The target is a Rap1a immunity protein domain-containing protein from Bradyrhizobium sp.

Target sequence: MIKSPGIAIIASITMLPGGLPASDANAQALTVEQFQHPKGERDLNYNKSYLEGIRDGLIAYNMSVEDRLFCLGGMPPLLTFEQASDTLLKWARKRKGDAAGLPLGLALLYSLKESFPCKSPPR

Starting nanobody (VHH), numbered sequentially: DVQLVESGGGLVQPGGSLRLSCAASESISSSGLMAWYRQGPGEQRELVAVITSAGITGYADSVKGRFTISRDNAKNMVYLLMSNLRPEDTAVYYCNRYDDTPWGQGTQVTVSS

Backbone model:
């Protein structure tokens, strides 16, 4: 978590209606930082399987919603592990560390929305 | 390379049903997302249905409530049960692993009176 000088511990009492759980939600999921810094082959294999599972779930979910969250182009519409990983890592690099604590699934979703927007493609 | 062979297409009247089958040359028990696509005359190939290794499904809006995708990992099979077929469902249907696997020949579905 990046400290904000203006928050002053009081930010921990954000009582926003419908607010998300505290930032510690990241502690239950693989984070962007953990994905960026594997500590050996075991982490690499785990991270790959983790990202593939998230990708598959997001693709199935995206088909289930009325308003698509992202729109894969091409024929077939394809998102390999390598493409998902590269998209996510490029997105994270643009944030210069601000994304480090995000759960990987949220980061992947936002990276796909930026790289594959549904409003961009002209007819 | 895994090879995928589609079958079960045919000519059917509007309102009819068909079950398409996709036979895989290798085990799909550890495979990720499996998908059905279709390509109508003069159209681009479109994604119709997906199923994750955990059995979570997704459907294109045009087929929701009428089509059901399923998989049988023990038999290396993926299925598409199509109900209440309409003329606009006429297409060549393709199965794929949702990766860069080469396309099979597909199976023709024709919905006509």
């Amino acid at each position: 978590m990046i400290k904000s000088p203006g928050i002053a511990i009081i930010a921990s009492i954000t009582m926003l209606p419908g607010g998300l759980p505290a930032s510690d939600a990241n502690a239950q999921a693989l984070t962007v930082e953990q994905f960026q810094h594997p500590k050996g082959e075991r982490d690499l294999n785990y991270n790959k399987s983790y990202l593939e599972g998230i990708r598959d779930g997001l693709i199935a979910y995206n088909m289930s919603v009325e308003d698509r969250l992202f729109c894969l182009g091409g024929m077939p519409p394809l998102l390999t592990f390598e493409q998902a990983s590269d998209t996510l890592l490029k997105w994270a690099r643009k944030r210069k560390g601000d994304a480090a604590g995000l759960p990987l699934g949220l980061a992947l979703l936002y990276s796909l929305k930026e790289s594959f927007p549904c409003k961009s493609p002209p007819r | 390379d895994v090879q995928l062979v589609e079958s079960g297409g045919g000519l059917v009247q509007p309102g009819g049903s068909l079950r398409l089958s996709c036979a895989a040359s290798e085990s799909i028990s550890s495979s990720g997302l499996m998908a059905w696509y279709r390509q109508g005359p003069g159209e681009q190939r479109e994604l119709v249905a997906v199923i994750t290794s955990a059995g979570i499904t997704g459907y294109a809006d045009s087929v929701k409530g009428r089509f059901t995708i399923s998989r049988d990992n023990a038999k290396n099979m993926v299925y598409l049960l199509m109900s209440n077929l309409r003329p606009e469902d006429t297409a060549v249907y393709y199965c794929n692993r949702y990766d860069d696997t080469p396309w099979g020949q597909g199976t023709q579905v024709t919905v006509s009176s």

All structures and binding changes described here come from computational prediction, not laboratory measurement.

## Variant 1: G58A

The G58A variant is likely to bind far less avidly than the starting design, which remains the current lead. Gly58, in the binder's CDR2, grazes the target's helical residues Ala60, Met63 and Ser64. With alanine, no reliable complex is predicted. Glycine has no side chain, so it may permit a close approach that even a methyl group obstructs.

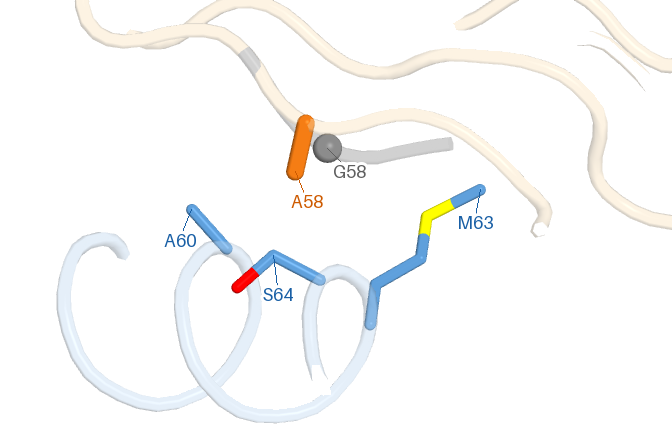
G58A beside target Ala60, Met63 and Ser64, with the old residue gray, the new one orange and the target's residues blue. Throughout, dashed lines are the polar contacts of just the one model drawn; only those that persist from model to model count as bonds in the text.

## Variant 2: G32A

G32A is predicted to weaken binding sharply and is discarded. Gly32, in CDR1, only brushes target Asp56, yet the alanine variant has no well-defined binding mode. That slight contact does not explain the loss; the loop may need a backbone conformation that glycine adopts most easily.

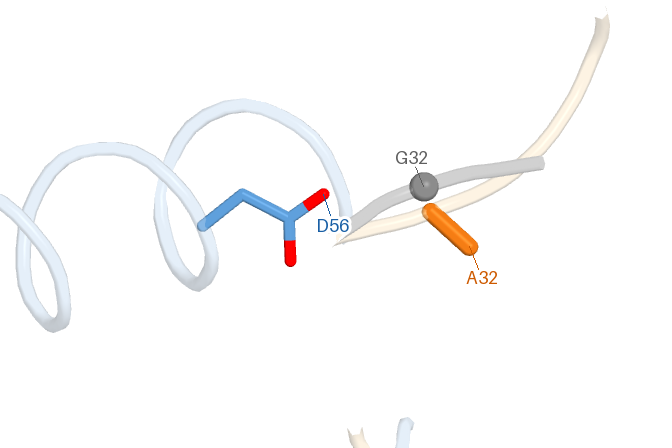
G32A near target Asp56, with the variant superimposed on the lead's pose.

## Variant 3: V50L

Consider V50L. Its predicted affinity falls far below that of the current lead, so valine stays. Val50, in CDR2, rests against target Ala60 and Met63, whereas leucine leaves the binder's placement uncertain. Both side chains are hydrophobic, which suggests a problem of shape: leucine reaches farther and may overfill the space.

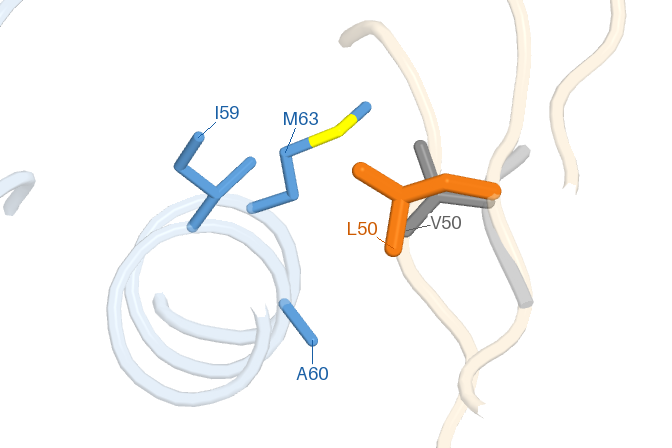
V50L beside target Ile59, Ala60 and Met63.

## Variant 4: G32V

Against the current lead, G32V is modelled as much weaker and is dropped. The light touch of binder Gly32 on target Asp56 again gives way to an unreliable complex. Valine is bulkier and more conformationally restricted than alanine, so both results fit a need for glycine's small size or flexibility.

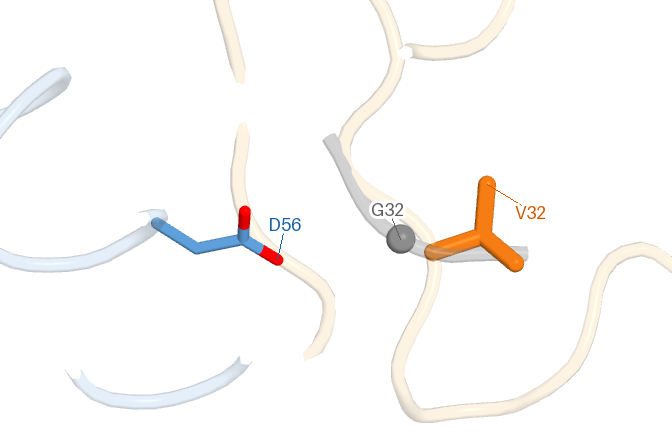
G32V near target Asp56.

## Variant 5: G58Y

The G58Y variant is expected to bind much less avidly than the current lead and is set aside. An aromatic ring might extend binder Gly58's marginal contacts with target Ala60, Met63 and Ser64, but no convincing arrangement emerges. As with alanine, there is probably too little room against the helix.

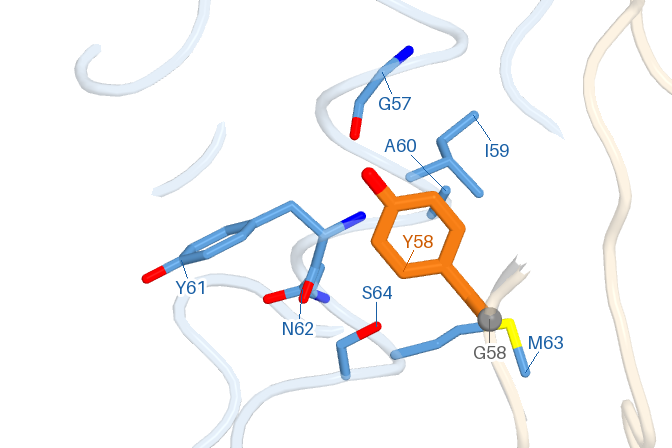
G58Y overlaid on the lead's pose, among target residues including Ala60, Met63 and Ser64.

## Variant 6: D100S

D100S is predicted to leave binding about unchanged and is not carried forward. Neither aspartate nor serine at this CDR3 position contacts the target consistently.

Elsewhere, binder Tyr59 gains backbone hydrogen bonds with target Met63 and Arg68, and binder Tyr98 meets target Arg55. Meanwhile, binder Tyr37 and Trp103 lose contact with target Pro76, as does binder Thr52 with target Asp56. These shifts may roughly cancel.

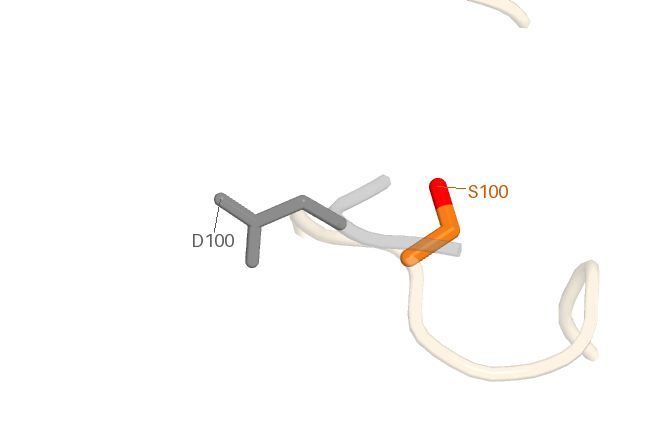
D100S, with the lead overlaid on the variant's pose and no target residue close enough to draw.

## Variant 7: L33N

With L33N, computed affinity is greatly lowered, and the current lead stands. Leu33, in CDR1, lies against target Asp56 and Ile59 and makes a backbone hydrogen bond with Asp56. The asparagine variant cannot be placed with confidence. Its shorter, polar side chain is probably a poor partner for the hydrocarbon surface of Ile59.

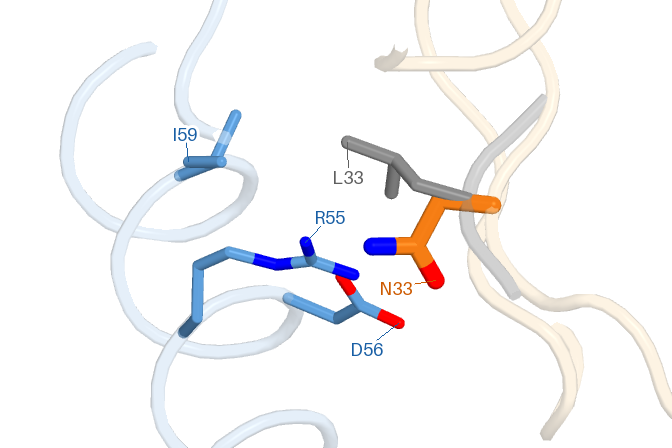
L33N overlaid on the lead's pose, near target Arg55, Asp56 and Ile59.

## Variant 8: Y59H

Against the current lead, Y59H is modelled as the stronger binder, and it becomes the new lead. Tyrosine at this CDR2 position makes only glancing contact with target Met63, and the smaller histidine ring does the same. The contacts do not explain the gain.

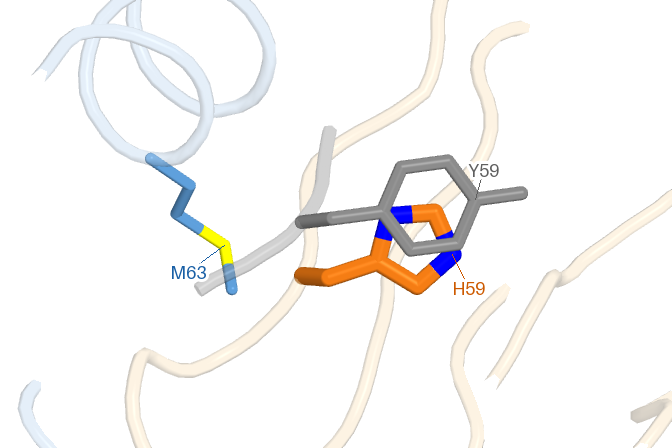
Y59H beside target Met63.

## Variant 9: L33F

The L33F variant is likely to bind far less avidly than the current lead, which now carries Y59H, and is rejected. Binder Leu33 fits against target Asp56 and Ile59, but phenylalanine yields no dependable complex. Hydrophobicity alone seems insufficient, perhaps because a broad, rigid ring cannot follow this surface.

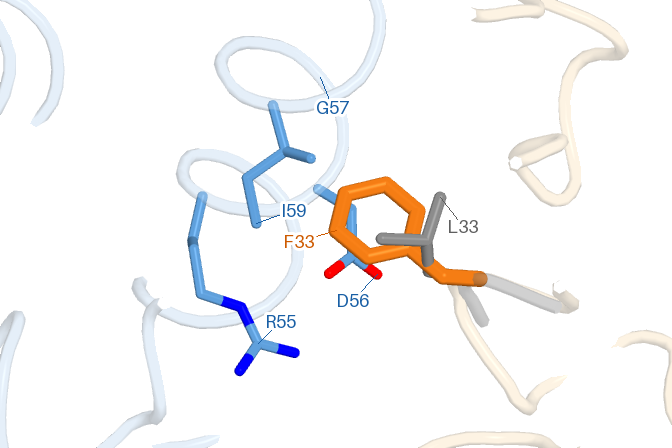
L33F overlaid on the lead's pose, near target Arg55, Asp56, Gly57 and Ile59.

## Variant 10: Y98W

Y98W is predicted to weaken binding severely, so tyrosine stays. In the current lead, Tyr98 of CDR3 nestles against target Ile59, Leu78 and Leu79 and hydrogen-bonds to the Leu79 backbone, linking a helix to a loop. With tryptophan, the binding mode becomes uncertain. The larger indole lacks tyrosine's hydroxyl and probably cannot reproduce both the fit and the bond.

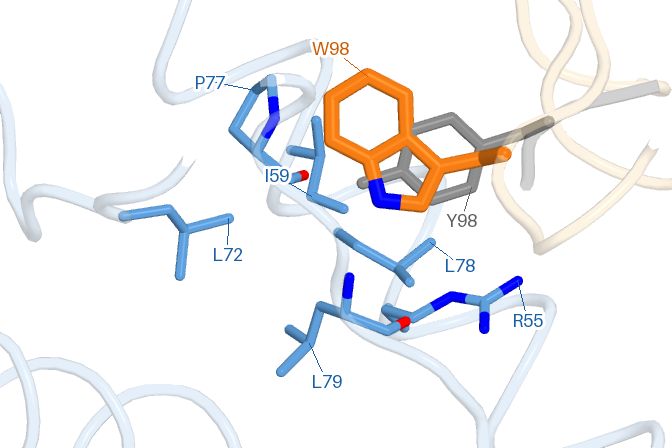
Y98W among target residues including Ile59, Leu78 and Leu79.

## Variant 11: I56M

Consider I56M. Relative to the current lead, predicted affinity is raised, and the substitution is kept alongside Y59H. Ile56, in CDR2, scarcely reaches target Ala60, whereas Met56 lies across target Gly57, Ala60 and Tyr61. The longer, unbranched side chain probably helps by burying helix surface that isoleucine leaves exposed.

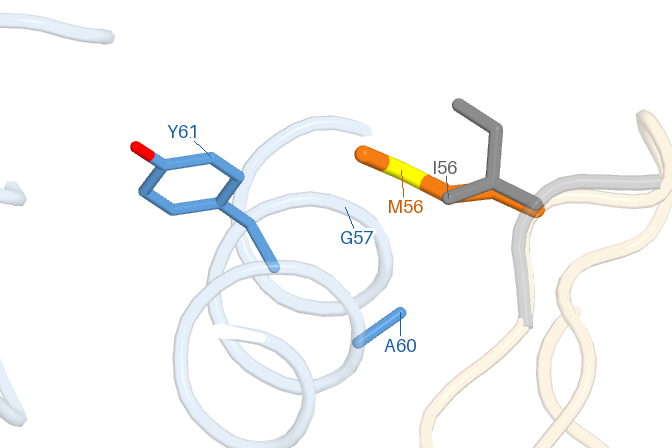
I56M beside target Gly57, Ala60 and Tyr61.

## Variant 12: L33Y

Compared with the current lead, L33Y gives far weaker computed binding and is discarded. In place of binder Leu33's contacts with target Asp56 and Ile59, there is no trustworthy interface. Tyrosine fares as phenylalanine does, supporting the inference that an aromatic ring is too bulky here.

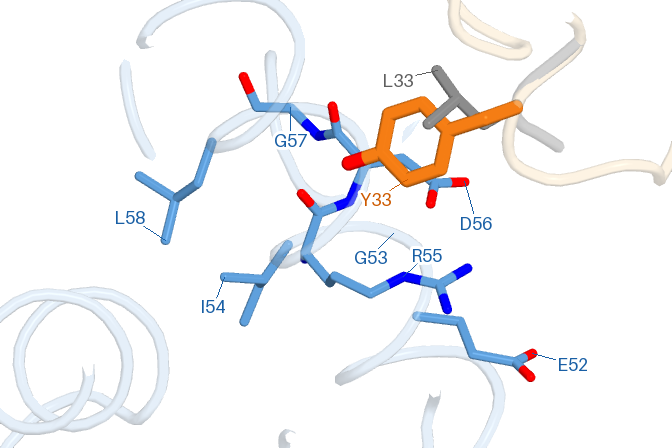
L33Y overlaid on the lead's pose, beside target residues Glu52 through Leu58.

## Variant 13: D99E

The D99E variant is likely to bind about as well as the current lead and is not adopted. Asp99, in CDR3, forms a salt bridge with target Arg55. Glutamate preserves it and adds contact with target Thr80, but also brings its negative charge near target Glu82. Repulsion may offset the extra packing.

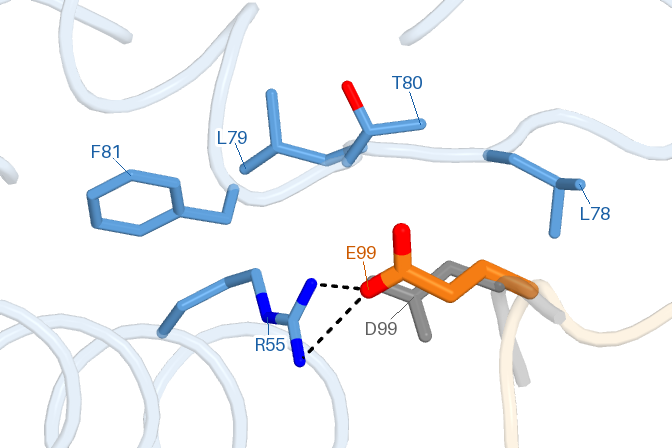
D99E near target Arg55, Leu78, Leu79, Thr80 and Phe81.

## Variant 14: L33M

L33M is predicted to strengthen binding and joins Y59H + I56M in the current lead. Binder Met33 retains leucine's backbone hydrogen bond with target Asp56 and its packing against Asp56 and Ile59. Binder Tyr98 also trades packing against target Leu79 for contact with target Arg55.

Since position 33 keeps the same partners, the cause of the gain is unclear. Methionine may simply fit better, being less polar than asparagine and more flexible than leucine or an aromatic residue.

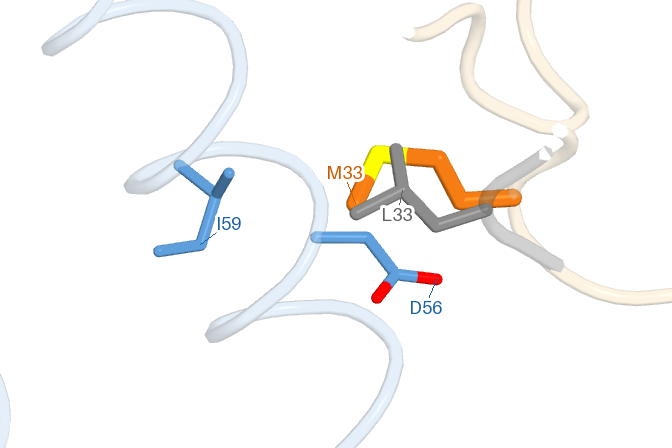
L33M beside target Asp56 and Ile59.

## Variant 15: G58L

With G58L, expected affinity drops far below that of the current lead, so glycine stays. Binder Gly58 skims target Ala60, Met63 and Ser64, while the leucine variant finds no clear placement. Small, aromatic and branched side chains all fare badly here, suggesting that the lack of a side chain is what matters.

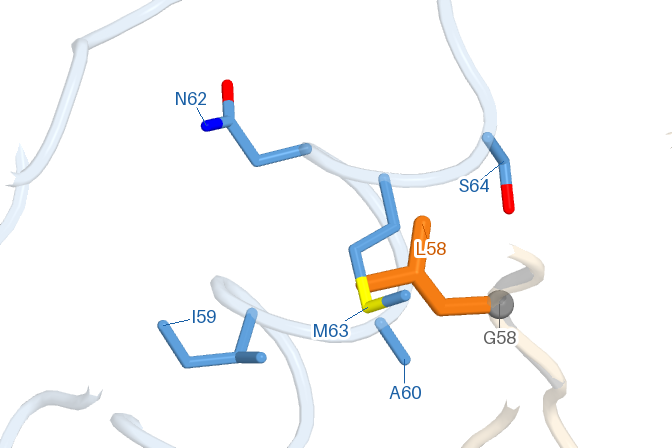
G58L overlaid on the lead's pose, near target Ile59, Ala60, Asn62, Met63 and Ser64.

## Variant 16: Y98G

Against the current lead, Y98G is modelled as much weaker and is dropped. Binder Tyr98 contacts target Arg55, Ile59 and Leu78 and hydrogen-bonds to the Leu79 backbone; glycine merely brushes Leu78 and Leu79.

Binder Met33 gains contact with target Leu78, but binder Tyr37, Met56 and Asp99 lose their packing against target Leu78, Gly57 and Thr80, respectively. Such scattered losses suggest that the tyrosine helps seat the whole interface.

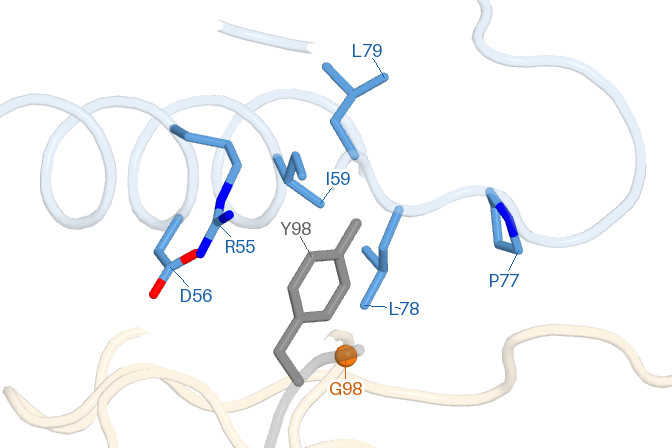
Y98G among target residues including Arg55, Ile59, Leu78 and Leu79.

## Variant 17: T52V

The T52V variant is likely to bind far less avidly than the current lead and is not kept. Thr52, in CDR2, sits against target Asp56, but valine gives no reliable complex. The two side chains are similar in shape, so replacing a hydroxyl with a methyl near a carboxylate may be the cost, although no hydrogen bond between Thr52 and the target is seen.

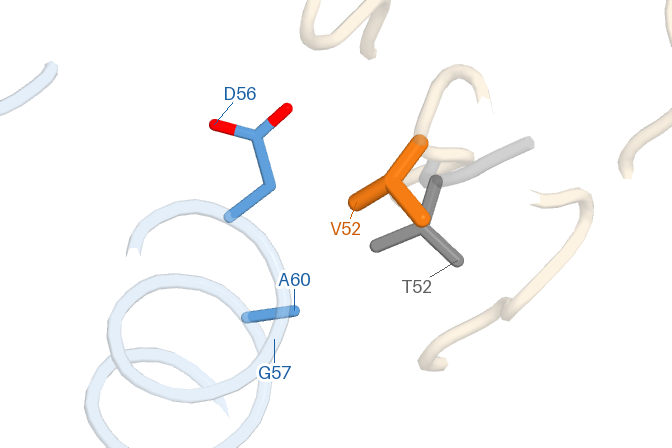
T52V beside target Asp56, Gly57 and Ala60.

## The final design

The best design carries L33M + I56M + Y59H. It has a confidently modelled interface and is predicted to bind far better than the starting nanobody.

Final sequence: DVQLVESGGGLVQPGGSLRLSCAASESISSSGMMAWYRQGPGEQRELVAVITSAGMTGHADSVKGRFTISRDNAKNMVYLLMSNLRPEDTAVYYCNRYDDTPWGQGTQVTVSS

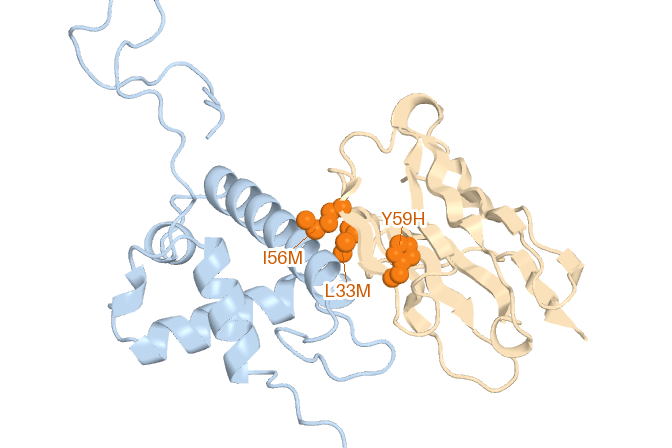
The final complex, with the target pale blue, the binder pale orange and the side chains changed by L33M + I56M + Y59H as orange spheres.

## What this target wants from a binder

The predictions favor closely fitted, mostly aliphatic side chains along the target's helical surface from Arg55 to Ser64. Flexible methionines suit binder positions 33 and 56, compact Val50 joins Leu47 against target Met63, and polar Thr52 suits target Asp56. Histidine is preferred to tyrosine at binder position 59, for no evident reason.

Toward the target loop from Met75 to Thr80, the predictions favor binder Tyr98, which supplies both ring packing and a hydrogen bond to the target backbone. Binder Tyr37, Gln44 and Asp99 add contacts along this loop. D99E and D100S are tolerated without predicted benefit.

The predictions argue against adding side chains at binder Gly32 or Gly58, placing asparagine or an aromatic ring at position 33, enlarging Val50, removing the Thr52 hydroxyl, or replacing Tyr98 with tryptophan or glycine.